# Substitutions in a helical minibinder against MraZ

The target was the transcriptional regulator MraZ from Eubacteriales: MDNYLYGYRVHKLDAKSRIAIPSHMRSRLGEEFVASLGLGDFISLYPQDQWEELLNNVQNSKLPTEKKKKISMYLVSSADKVNLDSQGRLLISERLKDKVALAGEKEAVVFGNINHIEIWNKAKFEDQVASISKEEVIDIMDELNGIGI

The starting design was a 64-residue minibinder: GMTRIERLEARIAKLTAMLPILMVKYLQARKSGGPEDYKRELPRAIYYFSYELWKTEEALKAAQ

Computed backbone of the complex, before any changes:
């Protein structure tokens, strides 16, 4: 667990577009990290090593060259190197807020997803979870039990 | 039988123990070129159970 980003929190998004990152996630992010649009309706925060790994994985994938270029442009064009302030808060750009339906919102979900953090509109996160059926989840758990977990 | 608080605590313990297992399985599948189903399905399970854990923790706070 020490090397994993985990947890679901609902945090205030203040009038200056700042959001506190949960304290247990901060050391894994490091001094500088990358904020970009995620591969979904959310902002991603990548530790530097995970950002580099993501871009390398896209480059080394078996996808057609045109798809690699589209994915790389999507990620890179929205990416900024960012830091937390002394209170552990991230300043979210207005452009990113607009892209993920956070404009005018007073709170957001901060979700640790193993190797990155996701910042979501709360209703959109709930829509994502609602799209996952209990049967789908049970099938996954049965497969894991079948291999001796 | 178990009280409501005891049931909530047991569910929190189960979810807290299970989520790292799902995360390890996902990372293993990603590194080894493992089953494509795991790469797609485990992130969905992690969303689902992380939200369930938070809901259960909130229910426990409300019951206390």
């Amino acid at each position: 667990m020490d090397n994993y980003l985990y947890g679901y929190r609902v945090h205030k998004l203040d009038a200056k577009s700042r959001i506190a990152i949960p304290s247990h996630m901060r050391s894994r992010l490091g001094e500088e990290f990358v904020a970009s649009l995620g591969l979904g309706d959310f902002i991603s925060l990548y530790p530097q090593d995970q950002w580099e790994e993501l871009l390398n994985n896209v480059q080394n994938s078996k996808l057609p060259t045109e798809k690699k270029k589209k994915i790389s442009m999507y990620l890179v064009s929205s990416a900024d190197k960012v830091n937390l302030d002394s209170q552990g808060r991230l300043l979210i750009s207005e452009r990113l807020k607009d892209k993920v339906a956070l404009a005018g919102e007073k709170e957001a979900v901060v979700f640790g997803n193993i190797n990155h953090i996701e910042i979501w509109n709360k209703a959109k996160f709930e829509d994502q979870v609602a799209s996952i059926s209990k049967e789908e989840v049970i099938d996954i758990m049965d497969e894991l039990n079948g291999i001796g977990i | 039988g178990m009280t409501r608080i005891e049931r909530l605590e047991a569910r929190i313990a189960k979810l807290t123990a299970m989520l790292p297992i799902l995360m390890v399985k996902y990372l293993q599948a990603r590194k080894s070129g493992g089953p494509e189903d795991y790469k797609r399905e485990l992130p969905r399970a992690i969303y689902y159970f992380s939200y369930e854990l938070w809901k259960t923790e909130e229910a426990l706070k409300a019951a206390q």

In the starting model, two binder helices lay against the target. Helix 1 met target Met1, Tyr4, Tyr6 and Ile114, as well as Met141 and Ile149 near the C-terminus. Helix 2 crossed the target strands bearing Tyr8, Phe111, Glu118 and Trp120 and followed the largely helical stretch from Phe125 to Leu144.

All structures and binding effects described here came from computation, and none was measured. Each design made one substitution in the parent, the best design up to that point, and was compared with it.

## The middle of helix 2

The first design changed binder tyrosine 48, which rested on target Ile132 and Val137, to glutamine. Predicted binding was greatly reduced. The complex could not be modelled reliably, so no contacts could be assigned to Gln48. A flexible polar amide was probably a poor replacement for a broad ring against two aliphatic side chains. Tyr48 was kept.

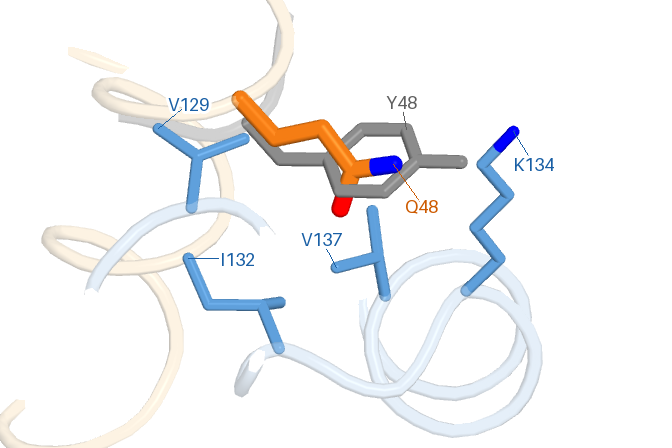
Binder tyrosine 48 (gray) to glutamine (orange), with target Val129, Ile132, Lys134 and Val137 (blue). Dashes in these pictures mark polar contacts in a single prediction; the description keeps to bonds found in a majority of the models.

Binder arginine 44 was changed to glutamine. The arginine had formed a salt bridge with target Glu136, hydrogen-bonded to the backbone of Ser131 and leaned on Ile132. This design scored about level with the parent and was set aside. Gln44 kept only the Ile132 contact, and binder Lys25 lost touch with target Ile149. The polar interactions may have been worth little overall, as is common where water competes for the same groups.

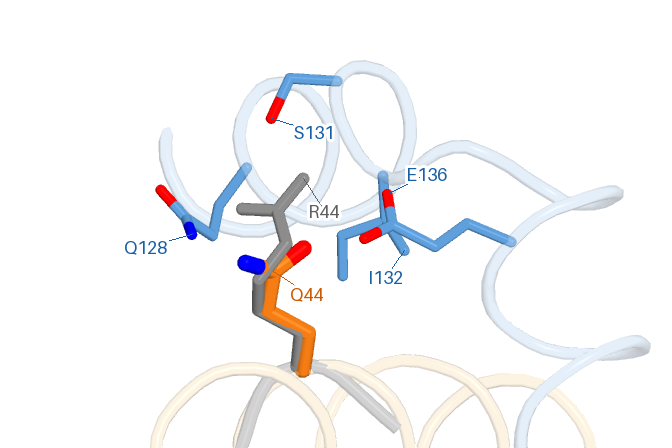
Binder arginine 44 to glutamine, with target Gln128, Ser131, Ile132 and Glu136.

Next, binder phenylalanine 49, which lay against target Val137 and Met141, was changed to valine. Predicted binding was improved, and this design became the parent. Val49 only grazed Val137, but binder Tyr38 and Leu42 now reached target Ile140, and Tyr38 hydrogen-bonded to target Glu143. Binder Val24 and Glu41 lost their packing against target Tyr4 and Ile140, respectively. Removing the bulky ring may have let helix 2 settle more comfortably against the target's C-terminal helix.

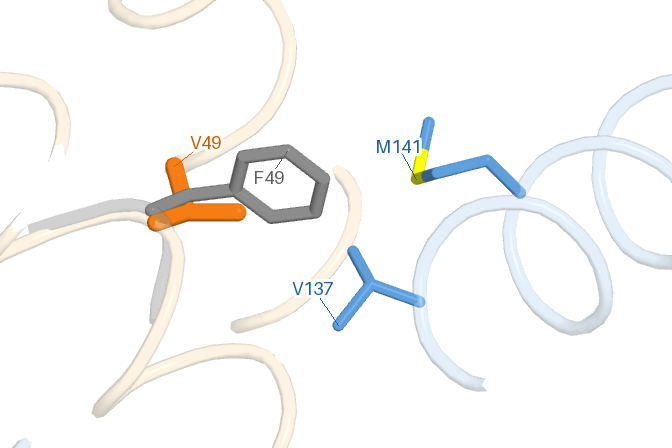
Binder phenylalanine 49 to valine, with target Val137 and Met141.

## Helix 1 and the two ends of the target chain

Binder isoleucine 21, in contact with target Met141 and Ile149, was changed to leucine. The design was predicted to bind more weakly, so Ile21 stayed. Leu21 retained Ile149 but lost Met141. Since the two side chains are equal in size and similarly hydrophobic, the position of the branch probably mattered to the fit.

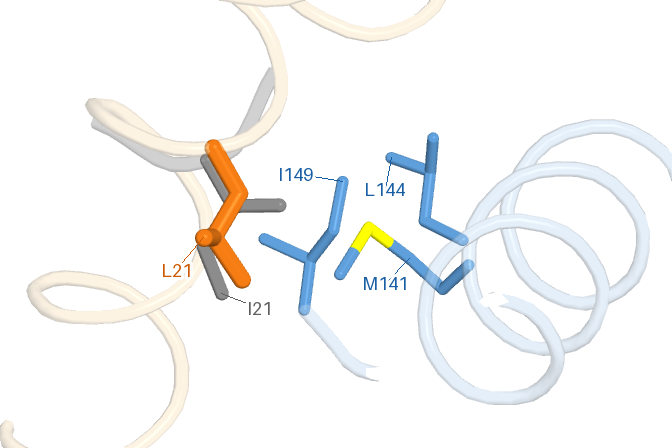
Binder isoleucine 21 to leucine, with target Met141, Leu144 and Ile149.

One helical turn along, binder lysine 25 was changed to leucine. The lysine had lain across target Leu144 and Ile149. This design scored far below the parent and was dropped. It yielded no trustworthy bound structure, so contacts could not explain why a hydrophobic residue fared so poorly beside hydrophobic partners.

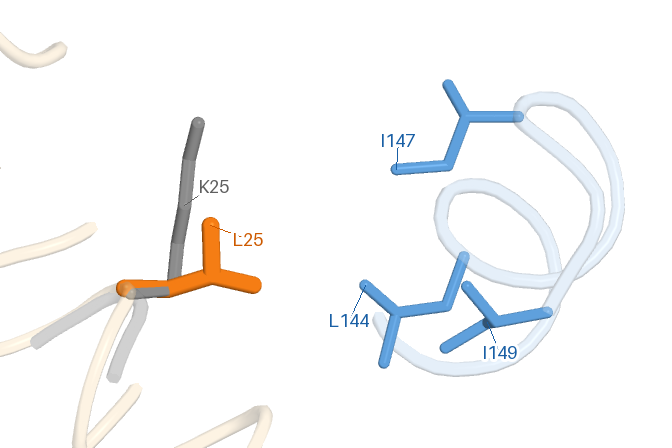
Binder lysine 25 to leucine, with target Leu144, Ile147 and Ile149.

Binder leucine 27, which touched target Tyr4 and Ile114, was changed to aspartate. The substitution was expected to enhance affinity and was carried forward alongside Val49. Asp27 kept both contacts and added a hydrogen bond to Tyr4, while binder Val24 regained its contact with that tyrosine. Binder Ile21 lost target Ile149, binder Ile46 lost target Ile114, and a salt bridge from binder Arg30 to target Glu53 disappeared. The new hydrogen bond was a plausible source of the gain, because a carboxylate can accept a bond from a tyrosine hydroxyl and leucine cannot.

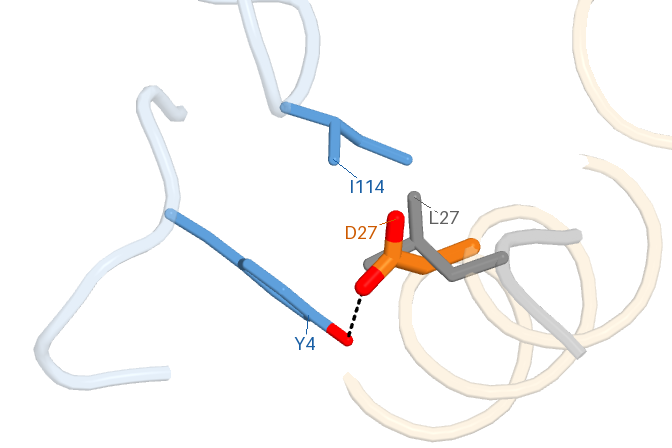
Binder leucine 27 to aspartate, with target Tyr4 and Ile114.

## Along the face of helix 2

Binder tyrosine 51 was changed to aspartate. Its ring had sat among target Tyr8, Phe125, Glu126 and Val129, with a hydrogen bond to Glu126. The substitution was predicted to be severely damaging and was not kept. Asp51 hydrogen-bonded to Tyr8 and still touched Phe125 and Val129, but lost Glu126. Binder Ile46, Tyr48 and Ser50 gained contacts, whereas binder Tyr38 parted from target Ile140 and Glu143. The likely costs were lost aromatic packing and a negative charge placed near Glu126.

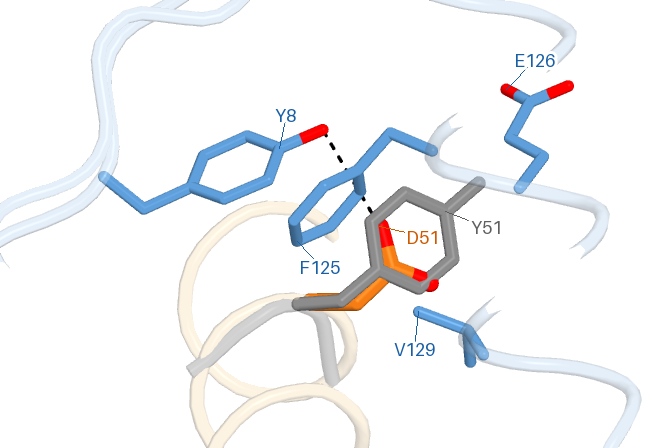
Binder tyrosine 51 to aspartate, with target Tyr8, Phe125, Glu126 and Val129.

Binder glutamate 41, which only brushed target Ile140, was changed to valine. Predicted binding was essentially unchanged, and the parent stood. Val41 made fuller contact with Ile140, but binder Pro20 and Met23 lost target Met1, and binder Ile21 lost target Met141. The local gain may have been offset along helix 1.

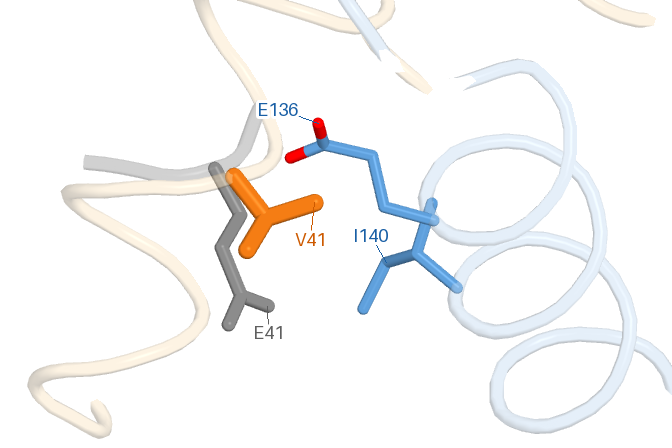
Binder glutamate 41 to valine, with target Glu136 and Ile140.

The next design changed binder proline 43, which had no lasting contact with the target, to asparagine. It scored above the parent and replaced it. Asn43 hydrogen-bonded to target Asn113, and binder Ile46 returned to target Ile114, although binder Tyr38 lost target Glu143 and Leu144. Both the new bond and the removal of proline, which lacks the backbone NH used in helical hydrogen bonding, could have helped. This substitution could not separate the two effects.

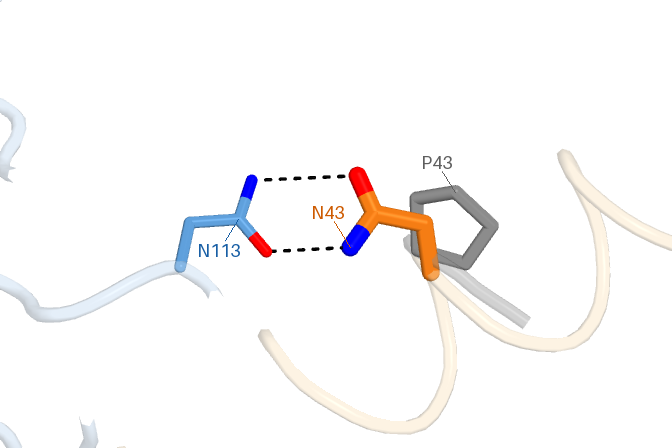
Binder proline 43 to asparagine, with target Asn113.

## Around the target's C-terminal segment

In the parent now carrying Asp27, Asn43 and Val49, methionine 18 was changed to serine. The methionine had touched target Met141. The substitution was predicted to be tolerated, without an advantage, and was not adopted. Ser18 still reached Met141, binder Ile21 gained target Leu144, and binder Arg11 came near the similarly charged target Lys134. A long side chain seemed unnecessary at position 18.

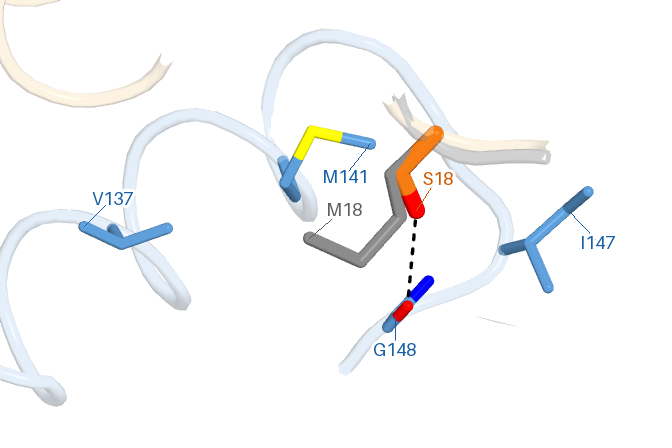
Binder methionine 18 to serine, with target Val137, Met141, Ile147 and Gly148.

Binder arginine 44, still engaged with target Ser131, Ile132 and Glu136, was changed to histidine. Expected affinity hardly moved, and arginine remained. Like glutamine, His44 held only Ile132, which supported the inference that the salt bridge and backbone hydrogen bond were dispensable.

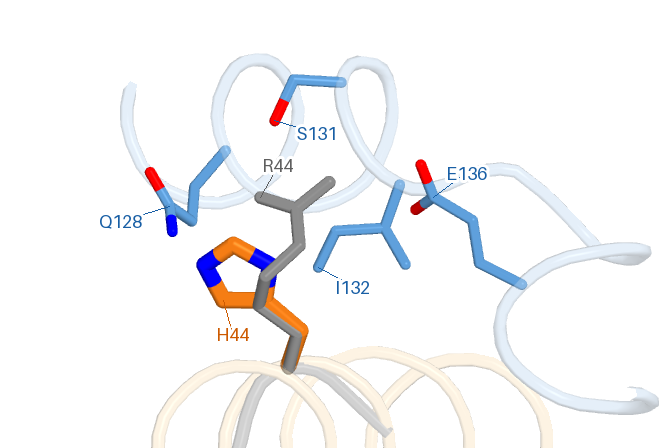
Binder arginine 44 to histidine, with target Gln128, Ser131, Ile132 and Glu136.

Binder leucine 42, which rested against target Ile140, was changed to methionine. The design was predicted to bind about as tightly as the parent, which was retained. Met42 reached both Ile140 and target Leu144, and binder Ile21 also met Leu144. Extra contact with that leucine apparently added little.

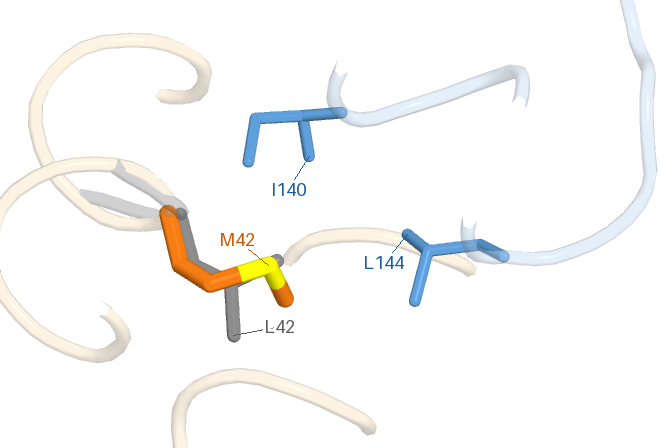
Binder leucine 42 to methionine, with target Ile140 and Leu144.

On helix 1, binder lysine 14, which had no persistent target partner, was changed to arginine. Predicted binding stayed about the same, and Lys14 was kept. Arg14 found no partner either, so exchanging one positive side chain for another probably left the interface undisturbed.

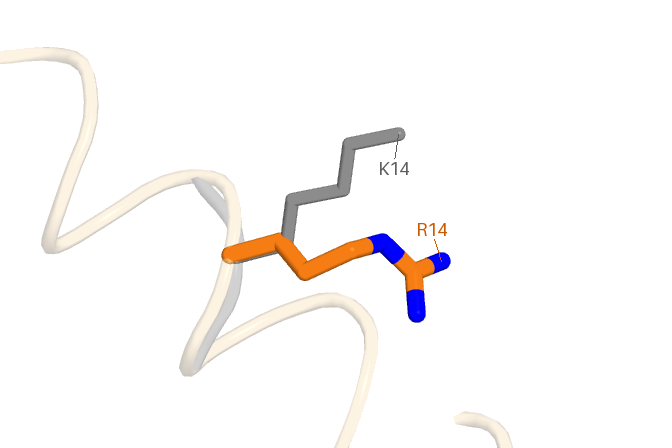
Binder lysine 14 to arginine, with no target residue near enough to be drawn.

Binder lysine 25, lying against target Leu144 and Ile149, was changed to phenylalanine. This design scored roughly even with the parent and was not carried forward. Phe25 held both contacts, and binder Tyr38 and Leu42 gained contact with Leu144. The result suggested that this parent did not need a positive charge at position 25.

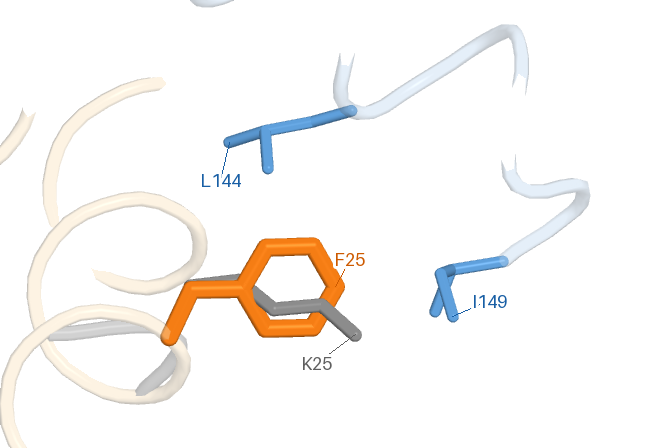
Binder lysine 25 to phenylalanine, with target Leu144 and Ile149.

Another design changed the same lysine 25 to asparagine, beside the same two target residues. The substitution was predicted to be about neutral, leaving the parent in place. The shorter Asn25 touched Leu144 but not Ile149, while binder Ile21 gained Leu144. Reaching Ile149 from here appeared optional.

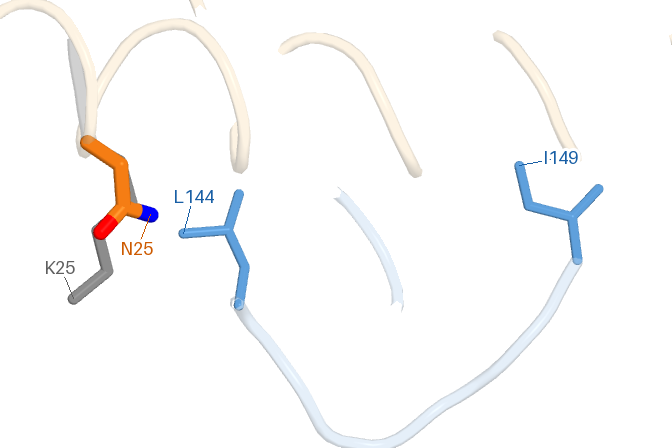
Binder lysine 25 to asparagine, with target Leu144 and Ile149.

Binder lysine 25, with its Leu144 and Ile149 contacts, was then changed to histidine. No appreciable change in affinity was expected, and lysine stayed. His25 kept only Leu144, again suggesting that the Ile149 contact contributed little.

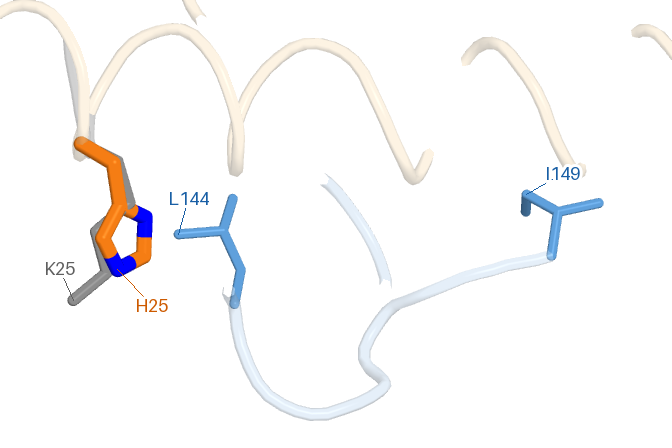
Binder lysine 25 to histidine, with target Leu144 and Ile149.

## The target's N-terminal residues and C-terminal tail

Binder tryptophan 54, which covered target Tyr8 and Val10, was changed to phenylalanine. Predicted binding was effectively unchanged, and Trp54 was retained. Phe54 stayed on Tyr8 but no longer reached Val10, so a smaller aromatic ring seemed sufficient on this strand.

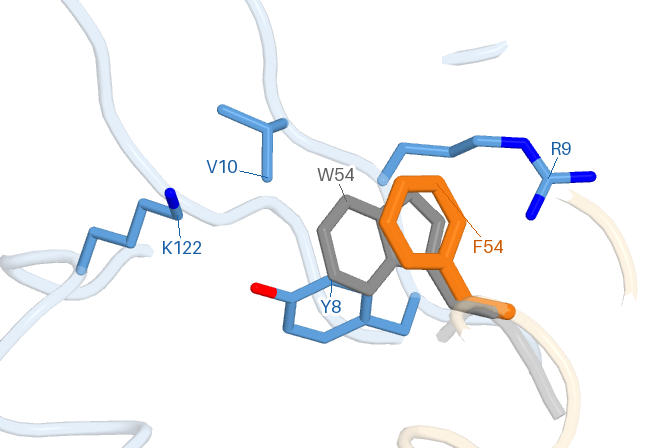
Binder tryptophan 54 to phenylalanine, with target Tyr8, Arg9, Val10 and Lys122.

Binder valine 24, which sat against target Tyr4, was changed to arginine. The design scored close to the parent and did not replace it. Arg24 made only glancing contact with Tyr4, and binder Ile21 regained target Ile149. Either the valine contact mattered little or the gain elsewhere made up for it.

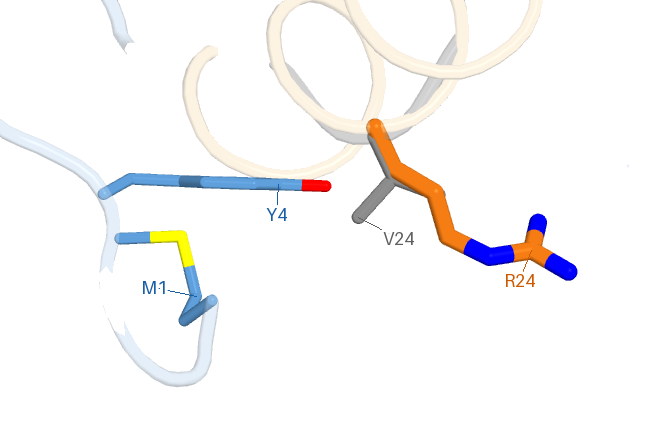
Binder valine 24 to arginine, with target Met1 and Tyr4.

Binder lysine 25, spanning target Leu144 and Ile149, was changed to glutamine. The substitution was predicted to be tolerated with no clear benefit, so the parent was kept. Gln25 preserved both contacts, probably because its methylene groups could pack much as those of lysine did.

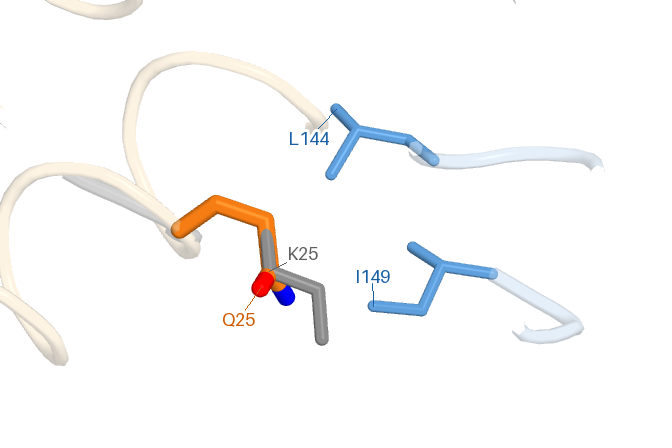
Binder lysine 25 to glutamine, with target Leu144 and Ile149.

## The whole interface

The best design combined phenylalanine 49 to valine, leucine 27 to aspartate and proline 43 to asparagine. It was predicted to bind far more tightly than the starting design, and its interface was modelled with confidence.

Its sequence was: GMTRIERLEARIAKLTAMLPILMVKYDQARKSGGPEDYKRELNRAIYYVSYELWKTEEALKAAQ

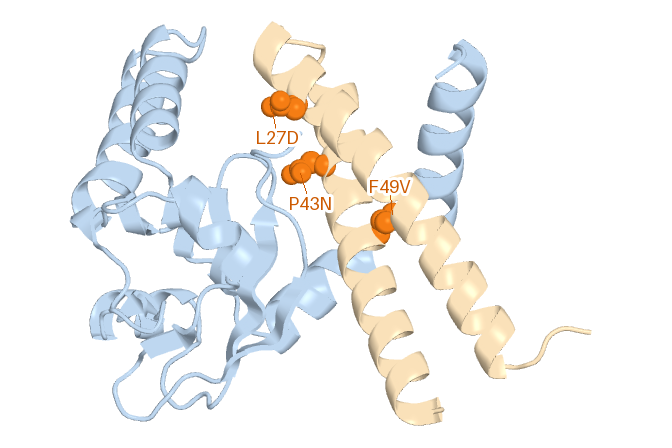
The final complex, with the target in pale blue, the binder in pale orange and the side chains that differ from the start as orange spheres.

The predictions favored a binder with tyrosines at positions 48 and 51, the first against target Ile132 and Val137, the second among target Tyr8, Phe125 and Val129 with a hydrogen bond to Glu126. Binder Tyr47 lay against target Phe111, Trp120 and Phe125 and bonded to Glu118, though its importance was not tested. Around these rings, the predictions favored valine over phenylalanine at binder position 49, isoleucine over leucine at 21, and short hydrogen-bonding side chains at 27 and 43 to meet target Tyr4 and Asn113.

Binder positions 14, 18, 24, 41, 42, 44 and 54 accepted the substitutions tried with little predicted effect. Position 25 accepted phenylalanine, asparagine, histidine and glutamine. The large penalty for leucine there arose in an earlier parent and remained unexplained. The predictions argued against that leucine, against a bulky ring at 49 or a proline at 43, and against trading the tyrosines at 48 and 51 for smaller polar or acidic side chains.